# Side-chain substitutions in a minibinder against ribosomal protein uL11

A loop proline, covered by aromatic side chains of the starting binder, is the most distinctive residue of this site on large ribosomal subunit protein uL11 from Bacteroides fragilis. All structures and outcomes described here are computational predictions, untested by experiment.

Target sequence: MAKEVAGLIKLQIKGGAANPSPPVGPALGSKGINIMEFCKQFNARTQDKAGKILPVIITYYADKSFDFVIKTPPVAIQLLEVAKVKSGSAEPNRKKVAEITWEQVRTIAQDKMVDLNCFTVEAAMRMVAGTARSMGIAVKGEFPVNN

Starting binder sequence: SREERETREYLEFRLNYLRRMKRDIVRGGYSERFKRRVREVFEKAMREIRGTDSLQDQMWAIWEAFDEMEEAFGRELQ

Predicted starting complex, target first:
């Protein structure tokens, strides 16, 4: 029952819209993977993400079975969404831009802890806040010292 | 096309941010191990971006760079 990994396939696929045409079909077909089964599973898991191009990593095995992971956006991209910063400013330090709260920082940190090698939410929050500072996004208030 | 231009603008915006993040970390008071890792991640991303004309491949390279820098950042701040 133990499956031996044969390789990885990296693709960018629009949510809900995987189909056998390139790049999906040739990438999977060359490895003997069931193209239609992948498309069915991917589309089922991404119905709520229609229109977004999603990075996906497909792990395939010697018996031609597969698993896949749909990657979450980096912290930097999540911060832009939360702060509602438009791309109208090329110089983040030029003017006061968006502000976020420590609660919003905590939410992003908790969501990303699955992907981060942080031992505590506090450590993840410091990383998120550091990223925000680098982007010119202000964090209102004081760091919550409880925990 | 309009969609292609918007995608190129989005890519350039993210790339400028990646450069700023790298610069801020390298000039900061972080460990030399972290700075070295960040430089490695950035250089790898730039090689991949320069080696292709595909906007999709360039977006993937930037996405991976952000992920790798985040992972290193987490280890530095623990």
């Amino acid at each position: 029952m133990a499956k031996e990994v044969a390789g990885l396939i990296k693709l960018q696929i629009k949510g809900g819209a995987a189909n056998p045409s390139p790049p999906v079909g040739p990438a999977l077909g060359s490895k003997g993977i069931n193209i239609m089964e992948f498309c069915k599973q991917f589309n089922a898991r991404t119905q709520d993400k229609a229109g977004k191009i999603l990075p996906v990593i497909i792990t395939y095995y010697a018996d031609k079975s597969f698993d896949f992971v749909i990657k979450t956006p980096p912290v930097a991209i999540q911060l832009l969404e939360v702060a509602k910063v438009k791309s109208g400013s090329a110089e983040p330090n030029r003017k006061k831009v968006a502000e976020i709260t420590w609660e919003q920082v905590r939410t992003i940190a908790q969501d990303k802890m699955v992907d981060l090698n942080c031992f505590t939410v506090e450590a993840a929050m410091r990383m998120v806040a550091g990223t925000a500072r680098s982007m010119g996004i202000a964090v209102k208030g004081e760091f919550p010292v409880n925990n | 096309s309009r969609e292609e231009r918007e995608t190129r603008e989005y890519l350039e915006f993210r790339l400028n941010y990646l450069r700023r993040m790298k610069r801020d970390i390298v000039r900061g008071g972080y460990s030399e191990r972290f700075k070295r890792r960040v430089r490695e991640v950035f250089e790898k991303a730039m090689r991949e971006i320069r080696g292709t004309d595909s906007l999709q491949d360039q977006m993937w390279a930037i996405w991976e760079a952000f992920d790798e820098m985040e992972e290193a950042f987490g280890r530095e701040l623990q």

That proline is the target's Pro74. The 78-residue binder lays its third helix across it, reaching from the target's strands around Lys10 and Pro55 to the helix bearing Met127, while its first helix meets target Ile77, Leu80 and Met135. Each variant is made from, and compared with, the best design so far, called the template.

## 1. Positions 21 and 60

This variant has aspartate in place of Met21, which grazes target Thr131, and leucine in place of Trp60, which covers target Lys10, Leu11, Gln12, Pro55 and Ile57. It is predicted to associate less readily than the template and is set aside. No reliable binding arrangement emerges, and the effects of the added charge and the lost ring cannot be separated.

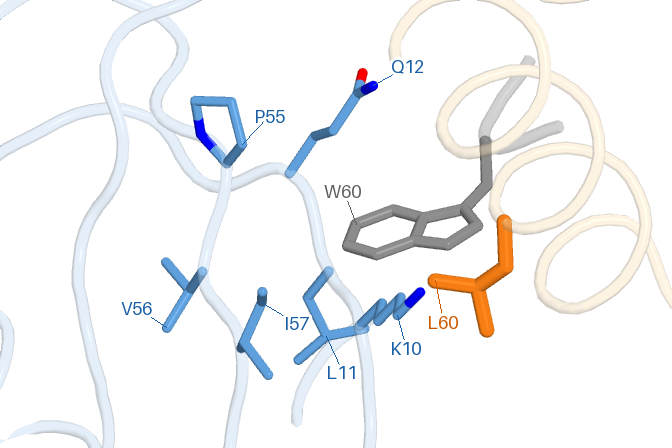
Leucine (orange) in place of Trp60 (gray), with target residues including Lys10, Pro55 and Ile57 in blue. Here and below, any dashes link polar atoms that lie close in one sampled model; the description keeps to bonds found in a majority of the models.

## 2. Position 17

The binder receives glutamate in place of Tyr17, a first-helix residue resting on target Met135. Given this substitution, the variant is expected to fall short of the template, which is retained. It cannot be placed on the target with confidence; a carboxylate is plausibly a poor replacement for a ring lying against methionine.

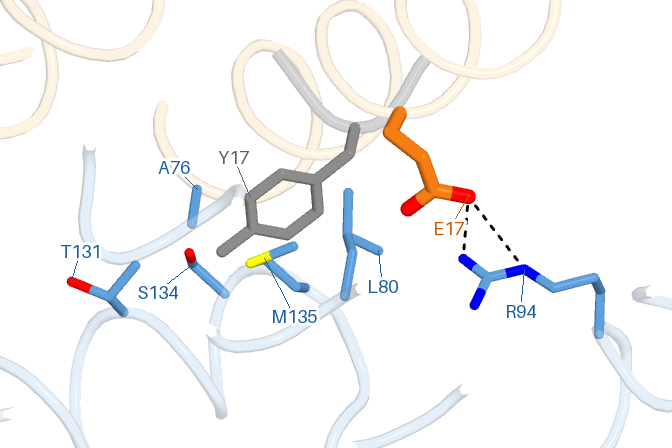
Glutamate in place of Tyr17, with target Leu80, Ser134 and Met135.

## 3. Position 73

Phe73, late in the binder's third helix, lies against target Met127. Putting methionine in its place should make binding much tighter, and this variant becomes the template.

Met73 keeps that contact and also reaches target Gly130. The binder's Glu70 gains a hydrogen bond to the backbone of target Ala76 and contact with Thr131, and its Trp60 reaches target Val56, although its Leu77 leaves target Met127. A flexible chain probably fits the shallow surface at the glycine better than a rigid ring, letting the helix settle.

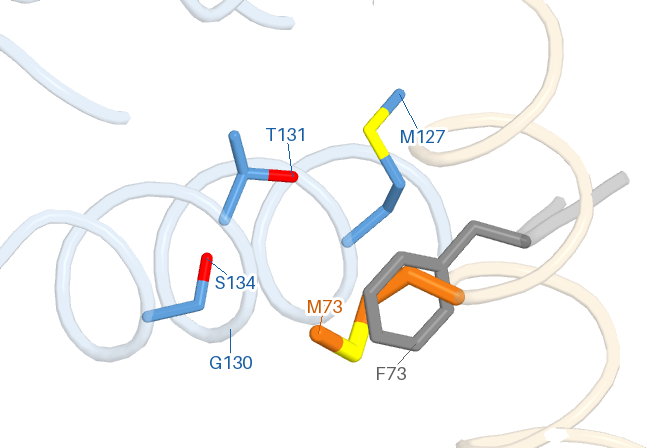
Methionine in place of Phe73, with target Met127, Gly130 and Thr131.

## 4. Position 78

The next substitution is leucine in place of Gln78, the binder's terminal residue, which touches target Phe119. The variant is predicted to associate far less readily than the template and is dropped.

Leu78 lies on target Ala123 instead. Binder Glu70 gains target Met127 and a salt bridge to Lys112, but loses Pro74 and the Ala76 hydrogen bond, while binder Trp60 loses target Val56. The relocated terminus may pull the third helix out of position.

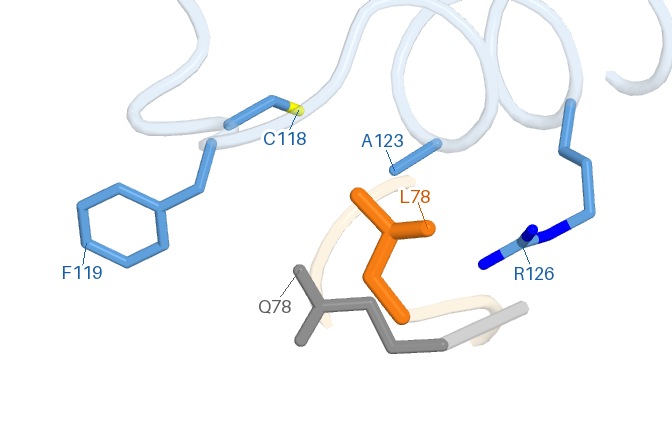
Leucine in place of Gln78, with target Phe119 and Ala123.

## 5. Position 63

Phenylalanine is introduced in place of Trp63, which sits midway along the third helix against target Pro55, Lys71 and Pro74. The variant is expected to surpass the template in binding, and replaces it. Phe63 touches the same residues, so the contacts do not explain the gain; the smaller ring may simply fit more easily between the prolines.

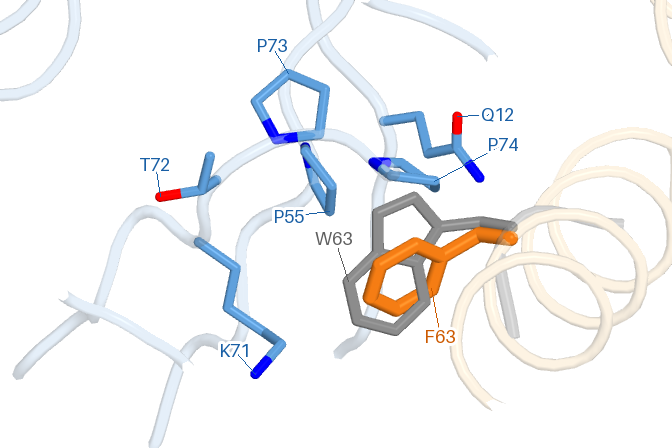
Phenylalanine in place of Trp63, with target Pro55, Lys71 and Pro74.

## 6. Position 59

The binder's Met59 leans on target Gln12 and hydrogen-bonds to it through its own backbone. Isoleucine in its place should leave binding about the same, and the template stands. Ile59 still touches Gln12, but the hydrogen bond disappears, as does the contact of binder Trp60 with that glutamine. Neither interaction appears decisive.

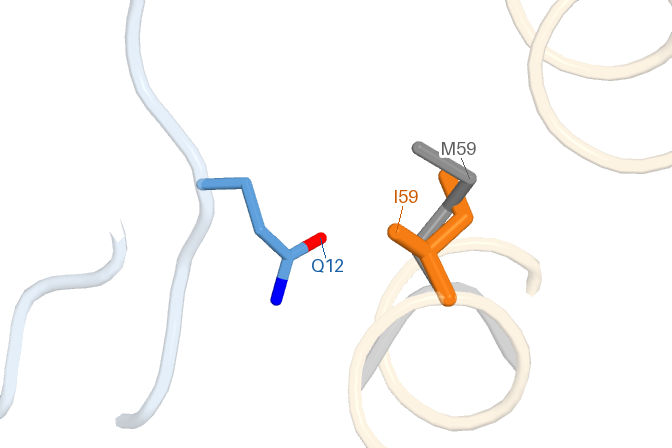
Isoleucine in place of Met59, with target Gln12.

## 7. Positions 20 and 64

This variant combines proline in place of Arg20 with glycine in place of Glu64. The arginine, close to target Arg94, contacts target Met135 and hydrogen-bonds to its backbone; the glutamate only brushes target Lys10. The variant is modelled as associating less readily than the template and is not kept.

Pro20 scarcely reaches target Ser134, Gly64 makes no lasting contact, and binder Met59 loses its hydrogen bond to target Gln12. Both new residues tend to destabilize helices, so either could contribute.

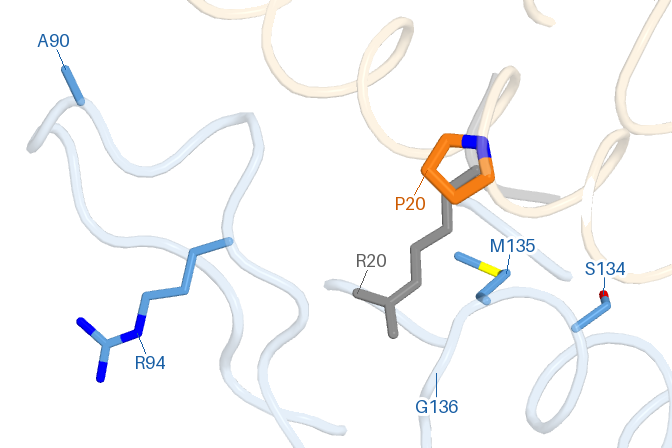
Proline in place of Arg20, with target Arg94, Ser134 and Met135.

## 8. Positions 13 and 70

Here lysine stands in place of Phe13, and leucine in place of Glu70. The phenylalanine covers target Leu80 and the loop from Val85 to Ser87. The glutamate touches target Pro74, Val75 and Thr131 and hydrogen-bonds to the backbone of Val75 and Ala76. Given both substitutions, the variant is expected to fall far short of the template and is discarded.

Lys13 sits near the like charge of target Lys84. Leu70 meets target Val75, Lys112, Leu116 and Met127, but its side chain cannot accept hydrogen bonds. Binder Tyr17 and Arg20 also lose their packing against target Met135, and the tyrosine leaves Val85. Repulsion and lost backbone bonding are both plausible causes.

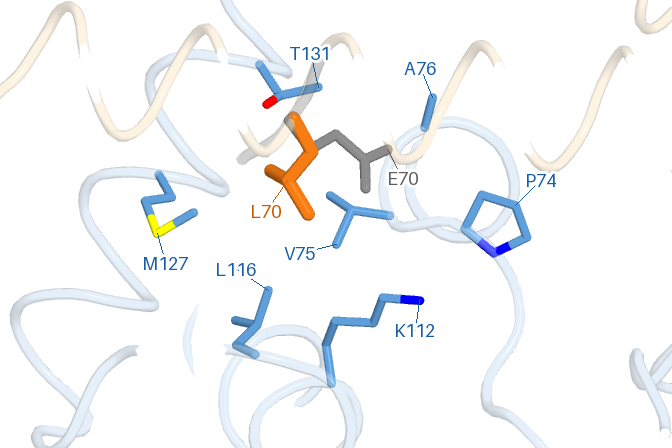
Leucine in place of Glu70, with target Val75, Ala76, Lys112 and Met127.

## 9. Positions 10 and 63

The binder takes arginine in place of Tyr10, which touches target Ile53, and tyrosine in place of Phe63, which touches target Pro55, Lys71 and Pro74. Together these should make binding much weaker, so the template is unchanged.

The binder shifts on the target. Its Arg10 and Arg14 form salt bridges with target Glu81, with Arg10 also near the positive charge of target Lys84. Its Phe13 leaves target Val85 to Ser87 for that lysine, and Tyr63 loses target Lys71. The salt bridges seemingly fail to repay the disturbed packing, though neither substitution can be singled out.

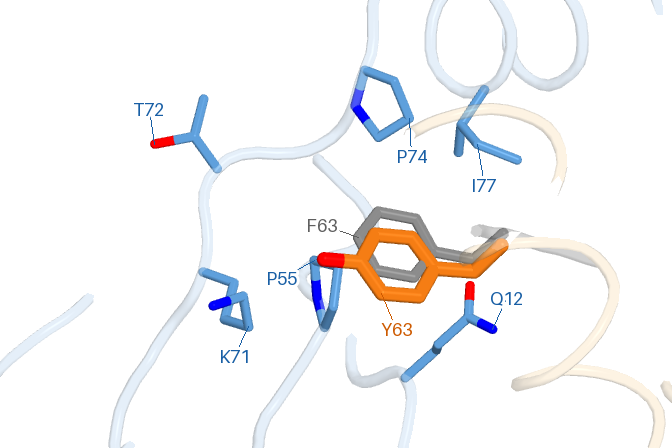
Tyrosine in place of Phe63, with target Pro55, Lys71 and Pro74.

## 10. Positions 3 and 70

Aspartate in place of Glu3, which has no stable target contact, accompanies methionine in place of Glu70, the partner of the target's Val75 and Ala76 backbone. The variant is predicted to associate far less readily than the template and is set aside.

Asp3 likewise stays clear of the target. Met70 lies against target Val75, Leu116 and Met127, while binder Met73 loses Met127 and binder Met21 gains target Met135. The missing backbone hydrogen bonds offer a likely explanation, although the paired substitutions leave this unproven.

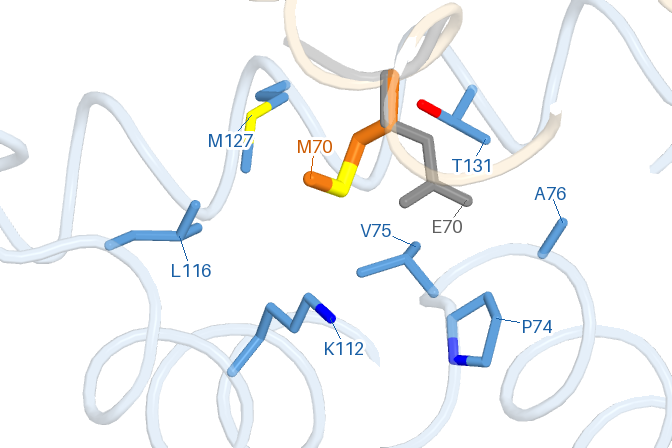
Methionine in place of Glu70, with target Val75, Ala76, Leu116 and Met127.

## 11. Position 66

Arginine is introduced in place of Phe66, whose ring rests on target Pro74, Ala76 and Ile77. Given this substitution, the variant is expected to bind far less well than the template, which stays. No dependable complex is obtained. Burying a charge against this nonpolar patch at the centre of the site is probably costly.

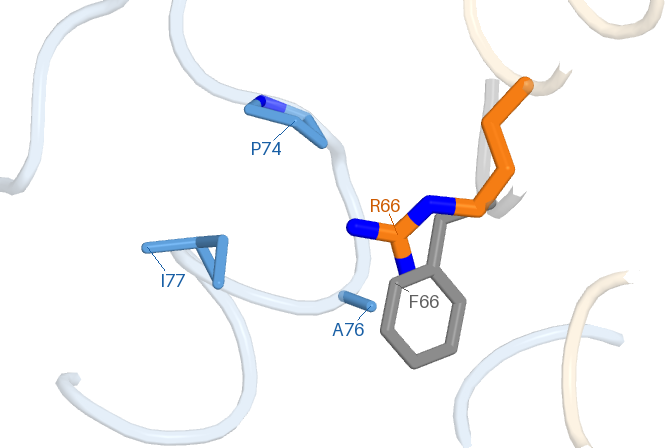
Arginine in place of Phe66, with target Pro74, Ala76 and Ile77.

## 12. Position 20

The binder's Arg20 contacts target Met135, bonds to its backbone and lies near target Arg94. Methionine in its place should make no appreciable difference to binding, and is not adopted. Met20 retains only the packing against Met135. Relief of charge repulsion may offset the lost hydrogen bond, and methionine, unlike proline, suits a helix.

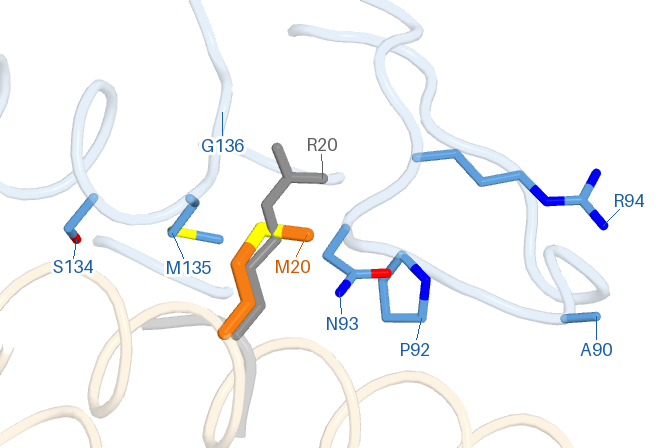
Methionine in place of Arg20, with target Arg94 and Met135.

## 13. Position 60

This variant has valine in place of Trp60, which spans the target's strands at Lys10 to Gln12 and Pro55 to Ile57. It is predicted to associate about as readily as the template, which keeps its tryptophan. Val60 reaches only target Lys10 and Gln12, suggesting that the large ring contributes less than its broad footprint implies.

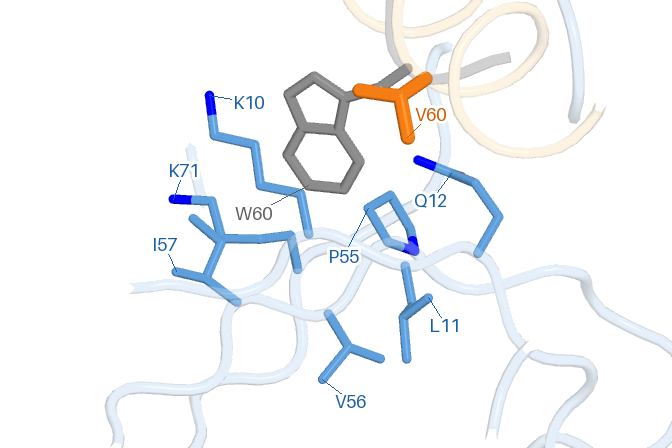
Valine in place of Trp60, with target Lys10, Gln12, Pro55 and Ile57.

## 14. Position 56

Asparagine stands in place of Gln56, which touches target Leu11 and Pro23 and hydrogen-bonds to the backbone of target Gln12. The variant is expected roughly to equal the template and is not carried forward. Asn56 keeps the packing and bonds to the backbone of target Lys10 instead, so the shorter amide apparently finds an equivalent partner on the same strand.

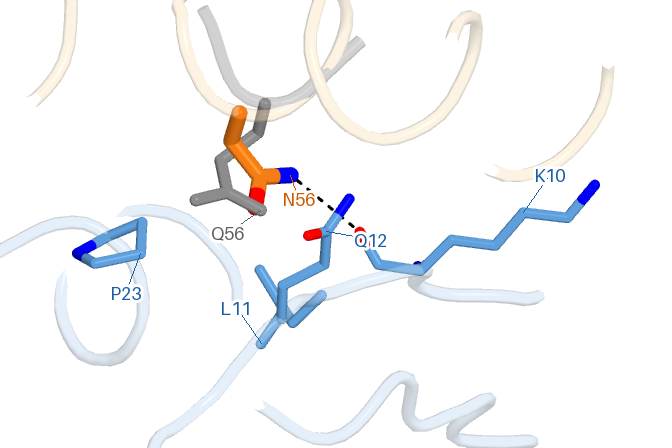
Asparagine in place of Gln56, with target Lys10, Leu11, Gln12 and Pro23.

## 15. Positions 14 and 59

Valine in place of Arg14 is combined with isoleucine in place of Met59. Both original residues hydrogen-bond to target Gln12; the methionine also lies against it, and the arginine against target Ile77. Adding the pair should make binding tighter, and the variant becomes the template.

Val14 and Ile59 keep the packing without those hydrogen bonds. Target Gln12 gains a bond from the backbone of binder Gln56 and loses contact with binder Trp60. Since Ile59 alone changes little, the gain probably comes from Val14, alone or in concert with it. A compact nonpolar side chain may suit target Ile77 better than a long charged one.

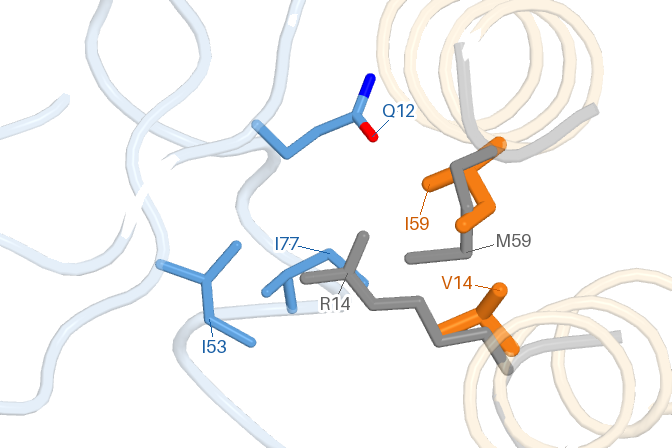
Valine in place of Arg14 and isoleucine in place of Met59, with target Gln12, Ile53 and Ile77.

## 16. Position 63

Tyrosine in place of Phe63 is now the sole substitution, at a ring that touches target Gln12, Pro55, Pro74 and Ile77. The variant is predicted to associate less readily than the template and is dropped. Its contacts are unchanged and do not account for the loss, though the added hydroxyl may be unfavorable in such largely nonpolar surroundings.

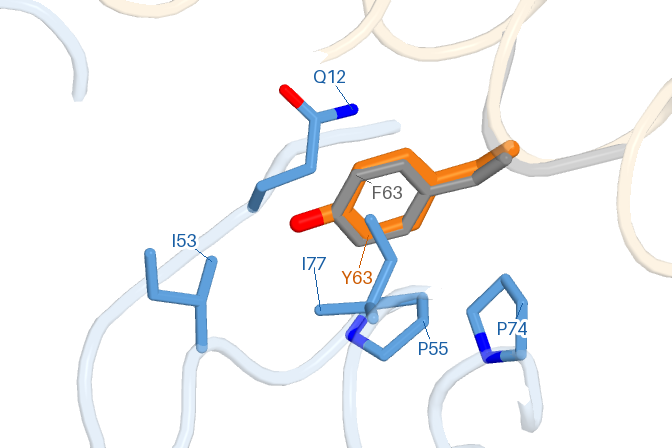
Tyrosine in place of Phe63, with target Gln12, Pro55, Pro74 and Ile77.

## 17. Position 21

The binder receives asparagine in place of Met21, which now rests on target Thr131. Given this substitution, the variant is expected to bind about as well as the template, which is retained. Asn21 touches target Ser134 instead, so this fairly polar patch seems to accept a neutral amide as well as methionine.

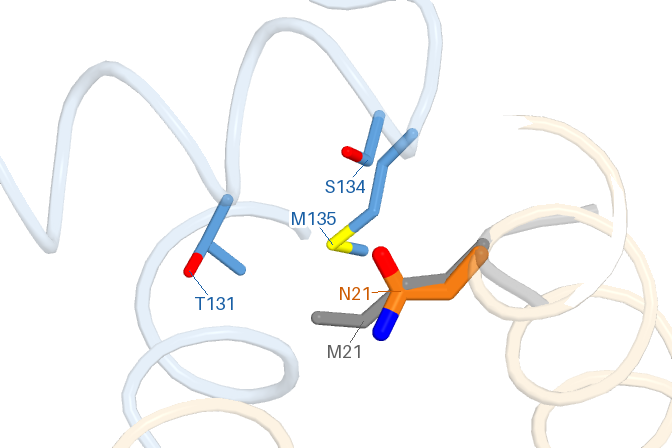
Asparagine in place of Met21, with target Thr131, Ser134 and Met135.

## The resulting design and the target's preferences

The best design overall is variant 15, which carries Val14, Ile59, Phe63 and Met73 and is predicted to bind far better than the starting binder.

Final sequence: SREERETREYLEFVLNYLRRMKRDIVRGGYSERFKRRVREVFEKAMREIRGTDSLQDQIWAIFEAFDEMEEAMGRELQ

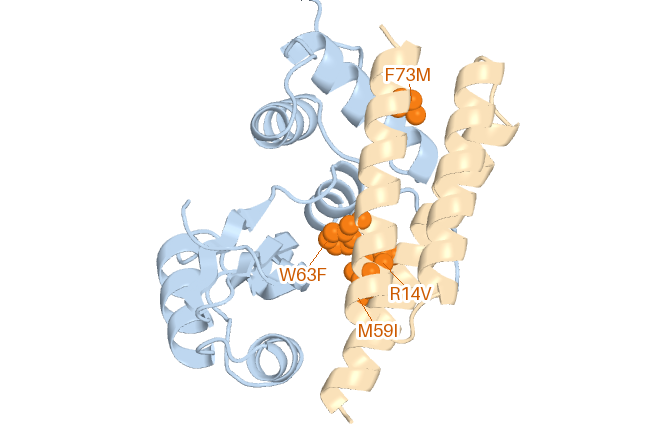
The final complex, with the target pale blue, the binder pale orange and the side chains that differ from the start as orange spheres.

The predictions favor an interface carried by the binder's third helix, around target Pro74 and Met127. At binder position 63 they prefer phenylalanine to tryptophan or tyrosine, and at 66 they strongly prefer it to arginine. Position 70 appears to need a hydrogen-bond acceptor such as glutamate for the backbone of target Val75 and Ala76, although its nonpolar replacements are seen only alongside other substitutions. Flexible methionine is favored over phenylalanine at 73, and glutamine over leucine at the terminal position 78.

On the binder's first helix, the predictions favor an aromatic ring at 17 and probably a small nonpolar residue at 14; support for rings at 10 and 13 comes only from paired substitutions. There is more latitude at 20, 21, 56, 59 and 60, which each accept an uncharged alternative. The features to avoid, on this computed evidence, are charges against the target's nonpolar patches, extra bulk or polarity at 63 and, more tentatively, proline or glycine within the binding helices.